# Designing an antibody Fv against a DUF1902 protein

The starting design is an antibody Fv directed at a DUF1902 domain-containing protein from Methylococcaceae.

Target: MNQPLKISAQWDEEAHVWVATSNDVAGLAIEASTIDGLIERLKIVIPELMALNHQELTGDELPFMLDGFMTTRTHAH

Starting design: VH: EVQLQQSGADLVKPGASVKLSCTASGFSITDYLMHWVKQRPEQGLEWIGRINPELDSIKYDPKFQGKATITTDTSSNTAYLQLSSLTSEDTAVYYCASSPQAMPGLLQYWGQGTSVTVSS VL: DIQMTQSPASLSASVGETVTITCRASGNIEGQLAWYQQKQGKSPQLLVYSASYLMDGVPSRFSGSGSGTQYSLKINSLQPEDFGSYYCQHNYTYILTFGGGTKLEIK

This is the structural model for those sequences.
């Protein structure tokens, strides 16, 4: 039984991108301009990075959860 | 063959600016992060910053904020480092390096370095 | 910012000896550490990533280890081509920081 990998997403104000990191996937630090783009990139990168790090993969699927936040603003008028 | 080719050595006066180039062959810079690293004579390596050319996202070490400006031209597959208000402390060899976007701290490919000498 | 303290600053050894270089981080970097070799007059070359994984083509006499704040590069049975400078580097905070370097010289 696999618990989902915990992925954190944070908006980087200086670089204007979402950044995904994880304590469960060593060295993960990928960027994308949108959350949807970040998720699609994670689906590709997570298995590759875990294989490069010799992390054990169990089961046919690799579930992950994405937790994050953004502060933004809008015009009052 | 993967290669990062840097511009040639520069001798510049204090207070001037210089712009260094780093042209990639064998890969597109939009698939990588492009980094700049400083090495003063007989000193260690200092990371200046990097750009993700795909997203135009840039990060600098705080020590180089205002000193360094990193840009790219994706049509020529080239990254640039501009150094402003040069002083003798800017005399160094400057390397470009590239990292895979999946492992952005992994400086996999390195250019040959560009020597910048600041003298009056 | 997380500081990297690399030791020793210089080291003399003979061919065939085993040496160990250490890096200490001022905070937990969770294995996000790389090792680079720089031979005299050349660009740095990546040897080890994620603390312990060797780049393709790096001889097995190199090994990286460590976790948390303490990391080491061990070179077994030194060869003439191993002499040069070695640097550790982290990217845990998205600002890459190098250690001060270790000059490995032939005795």
């Amino acid at each position: 039984m696999n618990q989902p990998l915990k992925i954190s997403a944070q908006w980087d104000e200086e670089a204007h991108v979402w950044v995904a990191t994880s304590n469960d996937v060593a060295g993960l630090a990928i960027e994308a301009s949108t959350i949807d783009g970040l998720i699609e990139r994670l689906k590709i990168v997570i298995p590759e990075l875990m294989a490069l790090n010799h992390q054990e993969l169990t089961g046919d699927e690799l579930p992950f959860m994405l937790d994050g936040f953004m502060t933004t603003r809008t015009h009052a008028h | 063959e993967v290669q990062l080719q840097q511009s040639g050595a520069d001798l510049v006066k204090p207070g001037a600016s210089v712009k260094l180039s780093c042209t990639a062959s064998g890969f597109s810079i939009t698939d990588y992060l492009m980094h700049w690293v400083k090495q003063r004579p007989e000193q260690g390596l200092e990371w200046i910053g990097r750009i993700n050319p795909e997203l135009d996202s840039i990060k600098y070490d705080p020590k180089f904020q205002g000193k360094a400006t990193i840009t790219t031209d994706t049509s020529s597959n080239t990254a640039y480092l501009q150094l402003s208000s040069l002083t003798s402390e800017d005399t160094a060899v400057y390397y470009c390096a590239s990292s895979p976007q999946a492992m952005p701290g992994l400086l996999q490919y390195w250019g040959q370095g560009t020597s910048v000498t600041v003298s009056s | 910012d997380i500081q990297m303290t690399q030791s020793p600053a210089s080291l003399s050894a003979s061919v065939g000896e085993t040496v160990t270089i250490t890096c200490r981080a001022s905070g937990n970097i969770e294995g996000q550490l790389a090792w680079y070799q720089q031979k005299q007059g050349k660009s740095p070359q990546l040897l080890v990533y994620s603390a312990s994984y060797l780049m393709d083509g790096v001889p097995s006499r190199f090994s990286g280890s460590g976790s948390g704040t303490q990391y080491s590069l061990k070179i077994n049975s030194l060869q003439p081509e191993d002499f040069g400078s070695y640097y550790c580097q982290h990217n845990y905070t998205y600002i890459l920081t190098f250690g001060g370097g270790t000059k490995l010289e032939i005795k």

Residues are numbered sequentially along each chain, not by an antibody scheme. Binder residues are marked VH or VL; unmarked residues belong to the target. All structures and changes in binding are predictions, not measurements.

CDR-H3 lies against strand residue Ala29 and the helix bearing Val45, Leu49 and Leu52. In and around CDR-H2, salt bridges join VH Arg50 to Glu31, VH Glu54 to Arg41, and VH Lys59 to Asp12 and Glu14. VL touches Val19, Gly27 and the stretch around Asn53. Each trial is compared with the reference, the best design so far.

## Trial 1

Problem: What does alanine in place of VH Pro104, in CDR-H3, do?

Solution: It ranks far better and becomes the reference. Proline only rests against Ala29; alanine keeps that contact and adds a backbone-to-backbone hydrogen bond. Proline lacks an amide hydrogen, so removing it probably helps the loop pair with the target strand. Elsewhere, VH Ser57 switches its hydrogen bond from Glu31 to the Ala15 backbone.

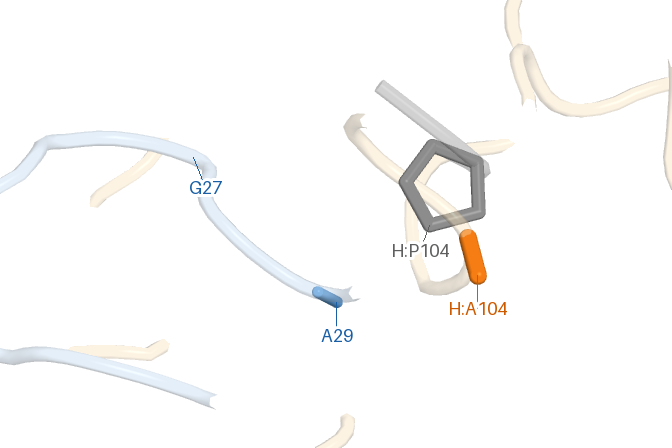
Alanine in place of VH Pro104 near Gly27 and Ala29, with the old side chain gray, the new one orange and target residues blue. Throughout, dashed lines are the polar contacts of just the one model drawn; some don't hold up in repeat predictions, and the text doesn't count them.

## Trial 2

Problem: How does asparagine in place of VL Gly31, in CDR-L1, fare?

Solution: The design ranks better, and the edit is carried forward. Both residues merely graze Asn23 in a target loop, so the contacts do not explain the gain.

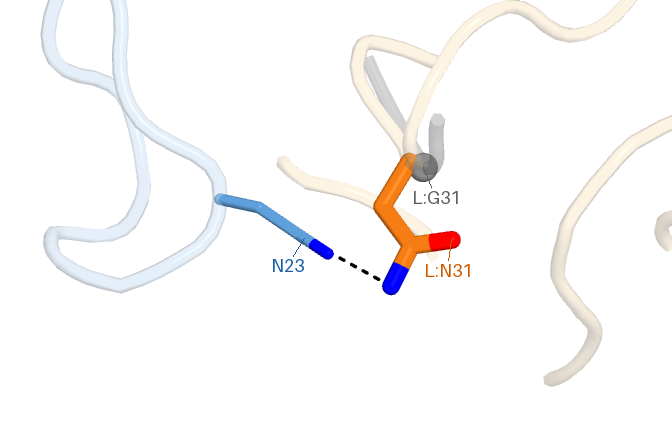
Asparagine in place of VL Gly31, beside Asn23.

## Trial 3

Problem: What happens with tyrosine in place of VH Arg50, in CDR-H2?

Solution: It ranks worse, so arginine stays. Tyrosine lies against Glu31 and hydrogen-bonds to it, but cannot form arginine's salt bridge. VH Lys59 also loses its bridge to Glu14. This acidic patch seems to prefer a positive partner.

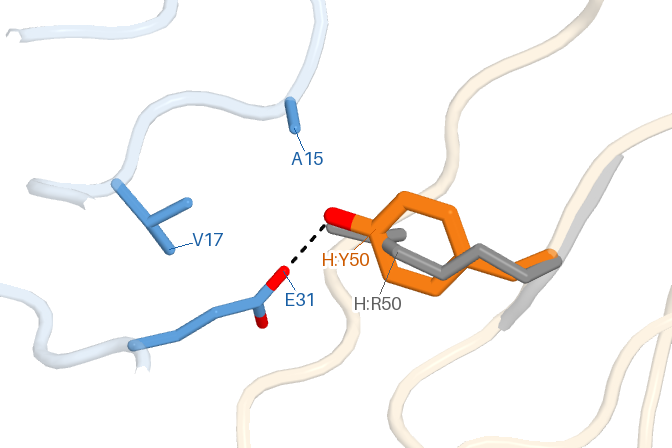
Tyrosine in place of VH Arg50, with Ala15, Val17 and Glu31.

## Trial 4

Problem: What is the effect of isoleucine in place of VH Ala102, in CDR-H3?

Solution: The variant ranks worse and is dropped. The backbone bond to Ala29 and the Val45 contact persist, but Ile30 replaces Leu49 as a neighbor. A side chain that branches next to the backbone may fit awkwardly between strand and helix.

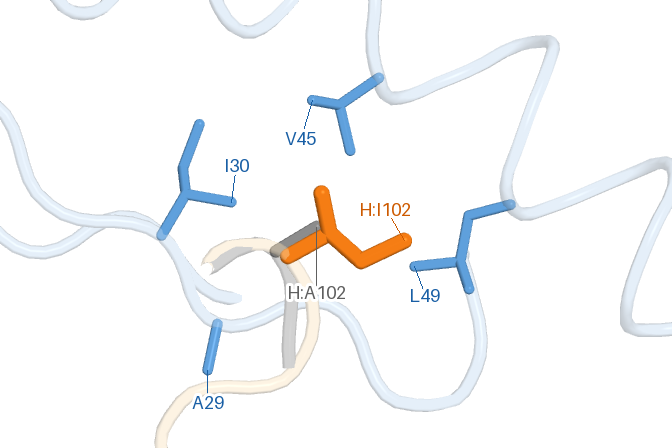
Isoleucine in place of VH Ala102, with Ala29, Ile30, Val45 and Leu49.

## Trial 5

Problem: How do phenylalanine in place of VH Leu106 and proline in place of VL Glu30 fare together?

Solution: The pair ranks far worse, and neither is kept. In CDR-H3, phenylalanine presses against Gly27, which leucine only brushed. In CDR-L1, proline is as marginal to Asn23 as glutamate was. Crowding or altered loop shape could be responsible, but the two edits cannot be separated.

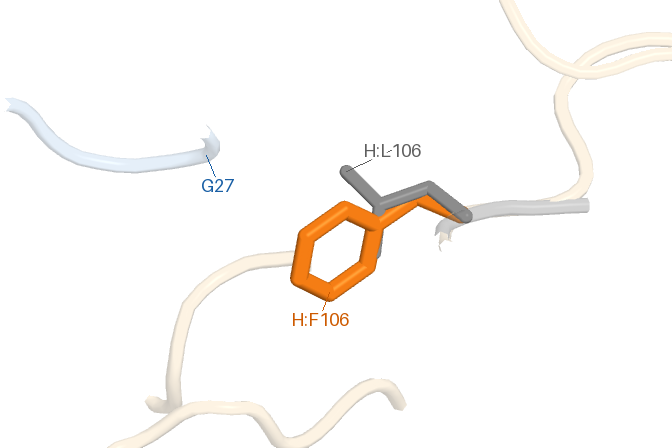
Phenylalanine in place of VH Leu106, beside Gly27.

## Trial 6

Problem: What follows from methionine in place of the framework residue VL Tyr49?

Solution: It ranks worse, leaving the reference unchanged. Tyrosine covers Ala26, Gly27 and Asn53 and hydrogen-bonds to Asn53. Methionine loses that bond and the Gly27 contact, while VL Tyr53 loses touch with Asn53. Both ring and hydroxyl appear useful where this target loop meets the helix.

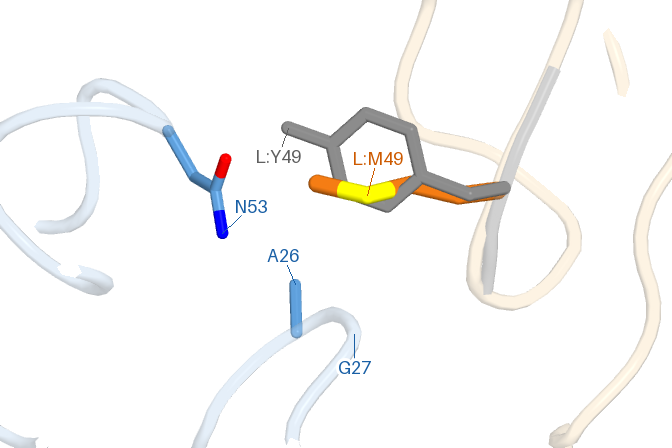
Methionine in place of VL Tyr49, with Ala26, Gly27 and Asn53.

## Trial 7

Problem: What does leucine in place of VH Met103, in CDR-H3, change?

Solution: The design ranks worse, and methionine remains. Both residues contact Gly27 and Leu49 and bond to Ala29 through the backbone, so the contacts offer no explanation. Perhaps the flexible, unbranched methionine fits more closely.

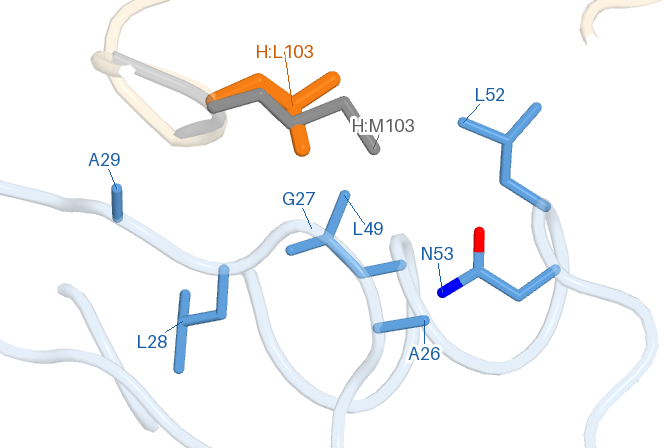
Leucine in place of VH Met103, with Ala26 through Ala29, Leu49, Leu52 and Asn53.

## Trial 8

Problem: How does tryptophan in place of VH Ser57, in CDR-H2, compare?

Solution: It ranks worse and is discarded. The ring spreads over Asp12, Ala15, Val17, Val19 and Glu31, but serine's hydrogen bond to the Ala15 backbone disappears, as does the salt bridge from VH Lys59 to Asp12. The added surface apparently does not repay these polar losses.

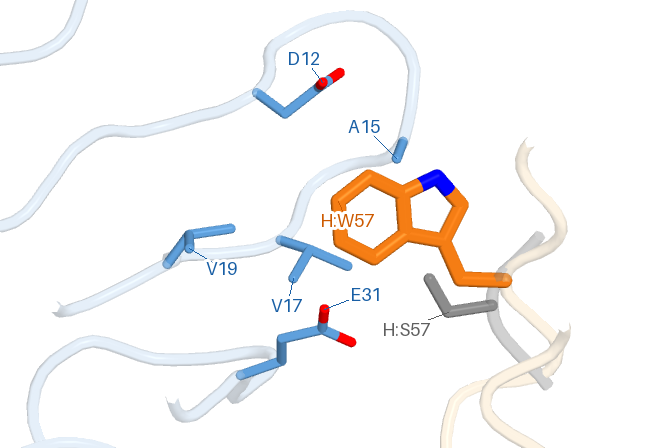
Tryptophan in place of VH Ser57, with Asp12, Ala15, Val17, Val19 and Glu31.

## Trial 9

Problem: What happens with leucine in place of VL Tyr94, in CDR-L3?

Solution: It ranks about the same, so the reference stands. Leucine keeps the Val19 contact and reaches Asp12, giving up tyrosine's packing and hydrogen bond with Glu31. That bond looks dispensable.

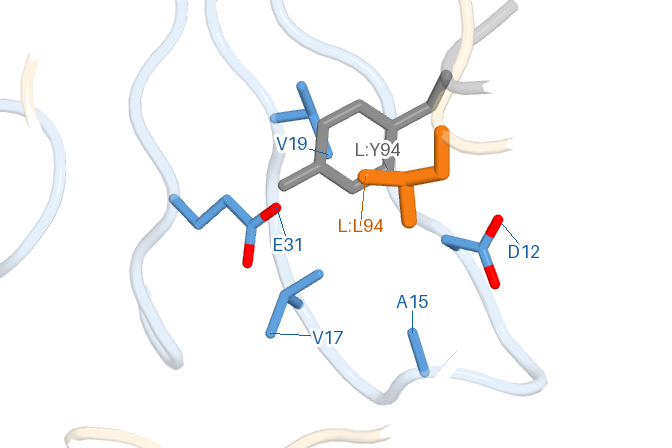
Leucine in place of VL Tyr94, with Asp12, Ala15, Val17, Val19 and Glu31.

## Trial 10

Problem: What is the effect of leucine in place of VH Ala104?

Solution: This variant ranks worse, and alanine is retained. Leucine preserves the backbone bond to Ala29 and extends to Ile30 and Glu31. However, hydrogen bonds from VH Ser57 to Ala15 and from the VH Tyr60 backbone to Glu14 are lost. Bulk here may displace the neighboring CDR-H2 region.

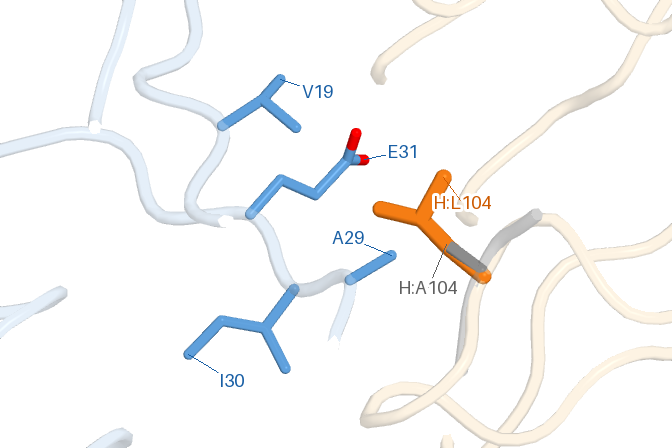
Leucine in place of VH Ala104, with Val19, Ala29, Ile30 and Glu31.

## Trial 11

Problem: What results from phenylalanine in place of VL Asn31 together with glutamate in place of VL Tyr53?

Solution: The combination ranks far worse and is rejected. Phenylalanine makes no lasting target contact, whereas asparagine grazed Asn23. In CDR-L2, tyrosine touched Ala26, Asn53 and Gln55, but glutamate keeps only Asn53. VL Tyr49 also loses packing against Ala26 and Asn53. A thinner aromatic patch is a plausible cause, though either edit could contribute.

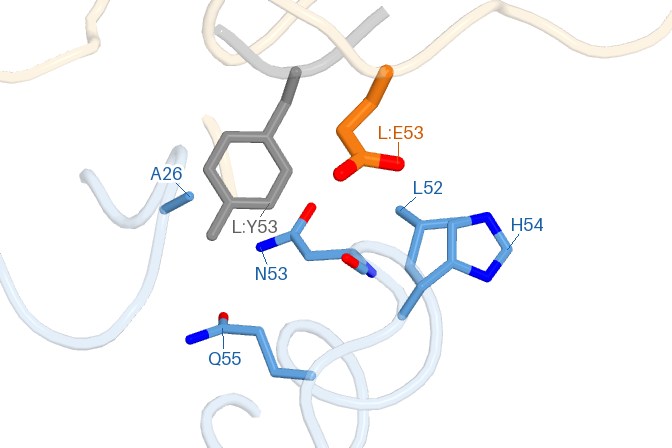
Glutamate in place of VL Tyr53, with Ala26 and Leu52 through Gln55.

## Trial 12

Problem: How does glutamate in place of VH Leu55, in CDR-H2, fare?

Solution: It ranks worse, so leucine stays. Glutamate keeps leucine's contacts with Glu31 and Ala32, adding a salt bridge to Arg41 and a hydrogen bond to the Ser33 backbone. VH Ser57 swaps Ala15 for Glu31. Placing another negative charge near Glu31 and VH Glu54 may cost more than the new bonds return.

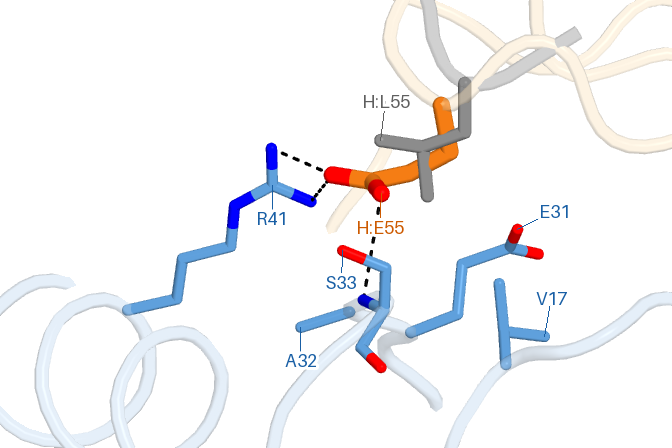
Glutamate in place of VH Leu55, with Val17, Glu31, Ala32, Ser33 and Arg41.

## Trial 13

Problem: What do leucine in place of VH Gly105 and arginine in place of VL Tyr94 do together?

Solution: They rank better, and both enter the reference. In CDR-H3, leucine settles against Ala29, which glycine hardly reached. Arginine leaves Glu31, lies along Gln10, Asp12 and Val19, and forms a salt bridge with Asp12. Either the nonpolar cover or the charge pairing could help; this trial alone cannot tell.

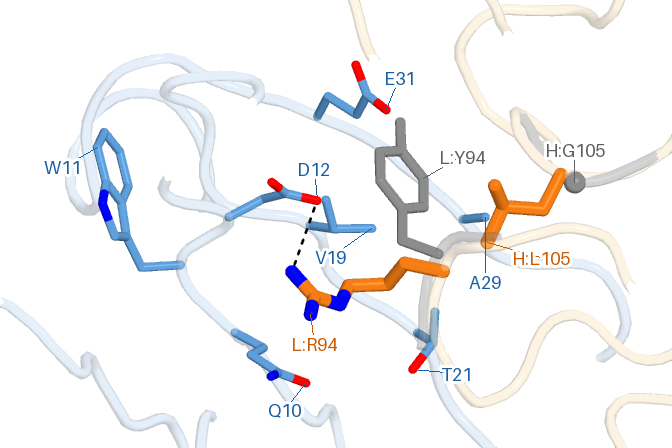
Leucine in place of VH Gly105 and arginine in place of VL Tyr94, with Gln10, Trp11, Asp12, Val19, Thr21, Ala29 and Glu31.

## Trial 14

Problem: What does tryptophan in place of VL Tyr53 change?

Solution: The ranking is essentially level, and tyrosine stays. Both rings contact Ala26, Asn53 and Gln55, suggesting that either aromatic serves and extra size adds little.

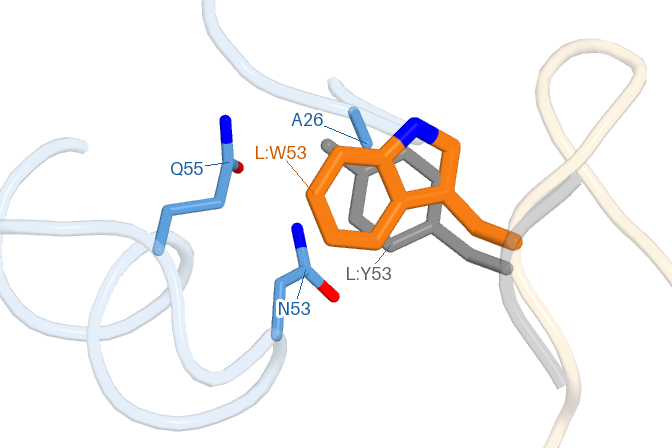
Tryptophan in place of VL Tyr53, with Ala26, Asn53 and Gln55.

## Trial 15

Problem: How does leucine in place of VL Arg94 compare?

Solution: It ranks about the same, and arginine is retained. Leucine touches Gln10, Asp12 and Val19 too, but without the salt bridge. Since leucine also matched tyrosine in trial 9, the gain in trial 13 probably comes mainly from VH Leu105.

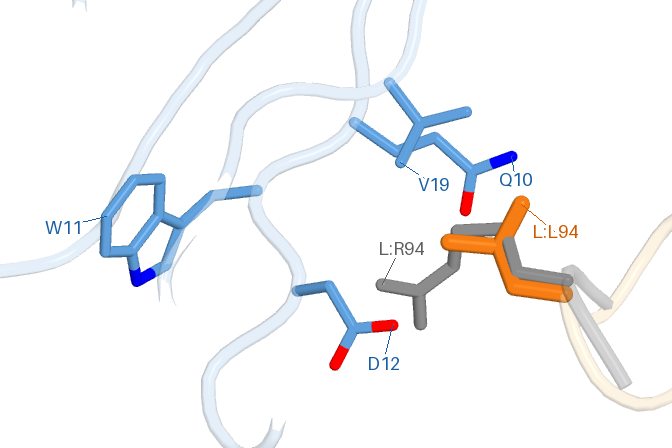
Leucine in place of VL Arg94, with Gln10, Trp11, Asp12 and Val19.

## Trial 16

Problem: What happens with tyrosine in place of VH Ala102?

Solution: The ranking hardly moves, so alanine remains. Tyrosine keeps the Ala29 backbone bond and the Val45 contact but loses Leu49. Isoleucine's poorer result therefore seems to reflect shape, rather than size or the loss of Leu49 alone.

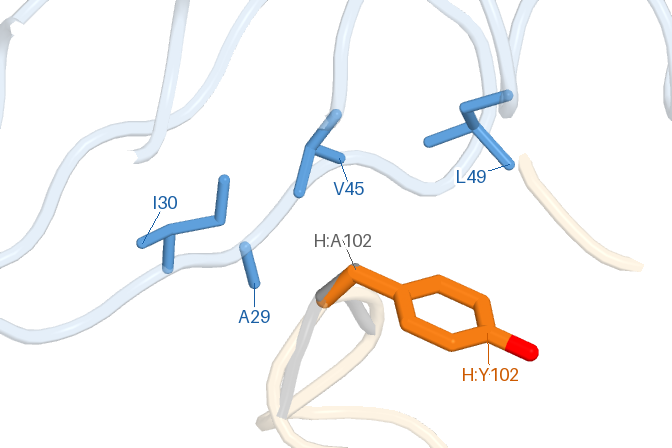
Tyrosine in place of VH Ala102, with Ala29, Ile30, Val45 and Leu49.

## The best design

The best design comes from trial 13 and carries VH Ala104, VH Leu105, VL Asn31 and VL Arg94. It ranks far better than the start, with a confidently predicted interface.

Final design: VH: EVQLQQSGADLVKPGASVKLSCTASGFSITDYLMHWVKQRPEQGLEWIGRINPELDSIKYDPKFQGKATITTDTSSNTAYLQLSSLTSEDTAVYYCASSPQAMALLLQYWGQGTSVTVSS VL: DIQMTQSPASLSASVGETVTITCRASGNIENQLAWYQQKQGKSPQLLVYSASYLMDGVPSRFSGSGSGTQYSLKINSLQPEDFGSYYCQHNYTRILTFGGGTKLEIK

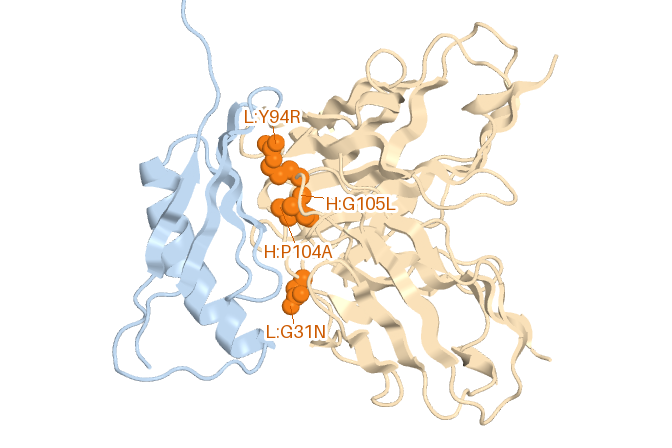
The final complex, with the target pale blue, the binder pale orange and side chains that differ from the start as orange spheres.

## What this target wants

The predictions favor a CDR-H3 whose backbone pairs with Ala29 through VH positions 102 to 104. They favor alanine or tyrosine over isoleucine at VH 102, methionine at VH 103 against Gly27 and Leu49, small alanine at VH 104, and probably leucine at VH 105.

At the acidic patch of Asp12, Glu14 and Glu31, they favor keeping the salt bridges of VH Arg50 and VH Lys59, with a small polar residue at VH 57 and a nonpolar one at VH 55. Near Ala26 and Asn53, they favor tyrosine at VL 49 and an aromatic at VL 53. Asparagine is preferred to glycine at VL 31, while VL 94 accepts tyrosine, leucine or arginine.

The predictions argue against proline or leucine at VH 104, bulk at VH 57, negative charge at VH 55, and the paired edits of trials 5 and 11. New contacts that displace existing polar bonds often leave predicted binding weaker.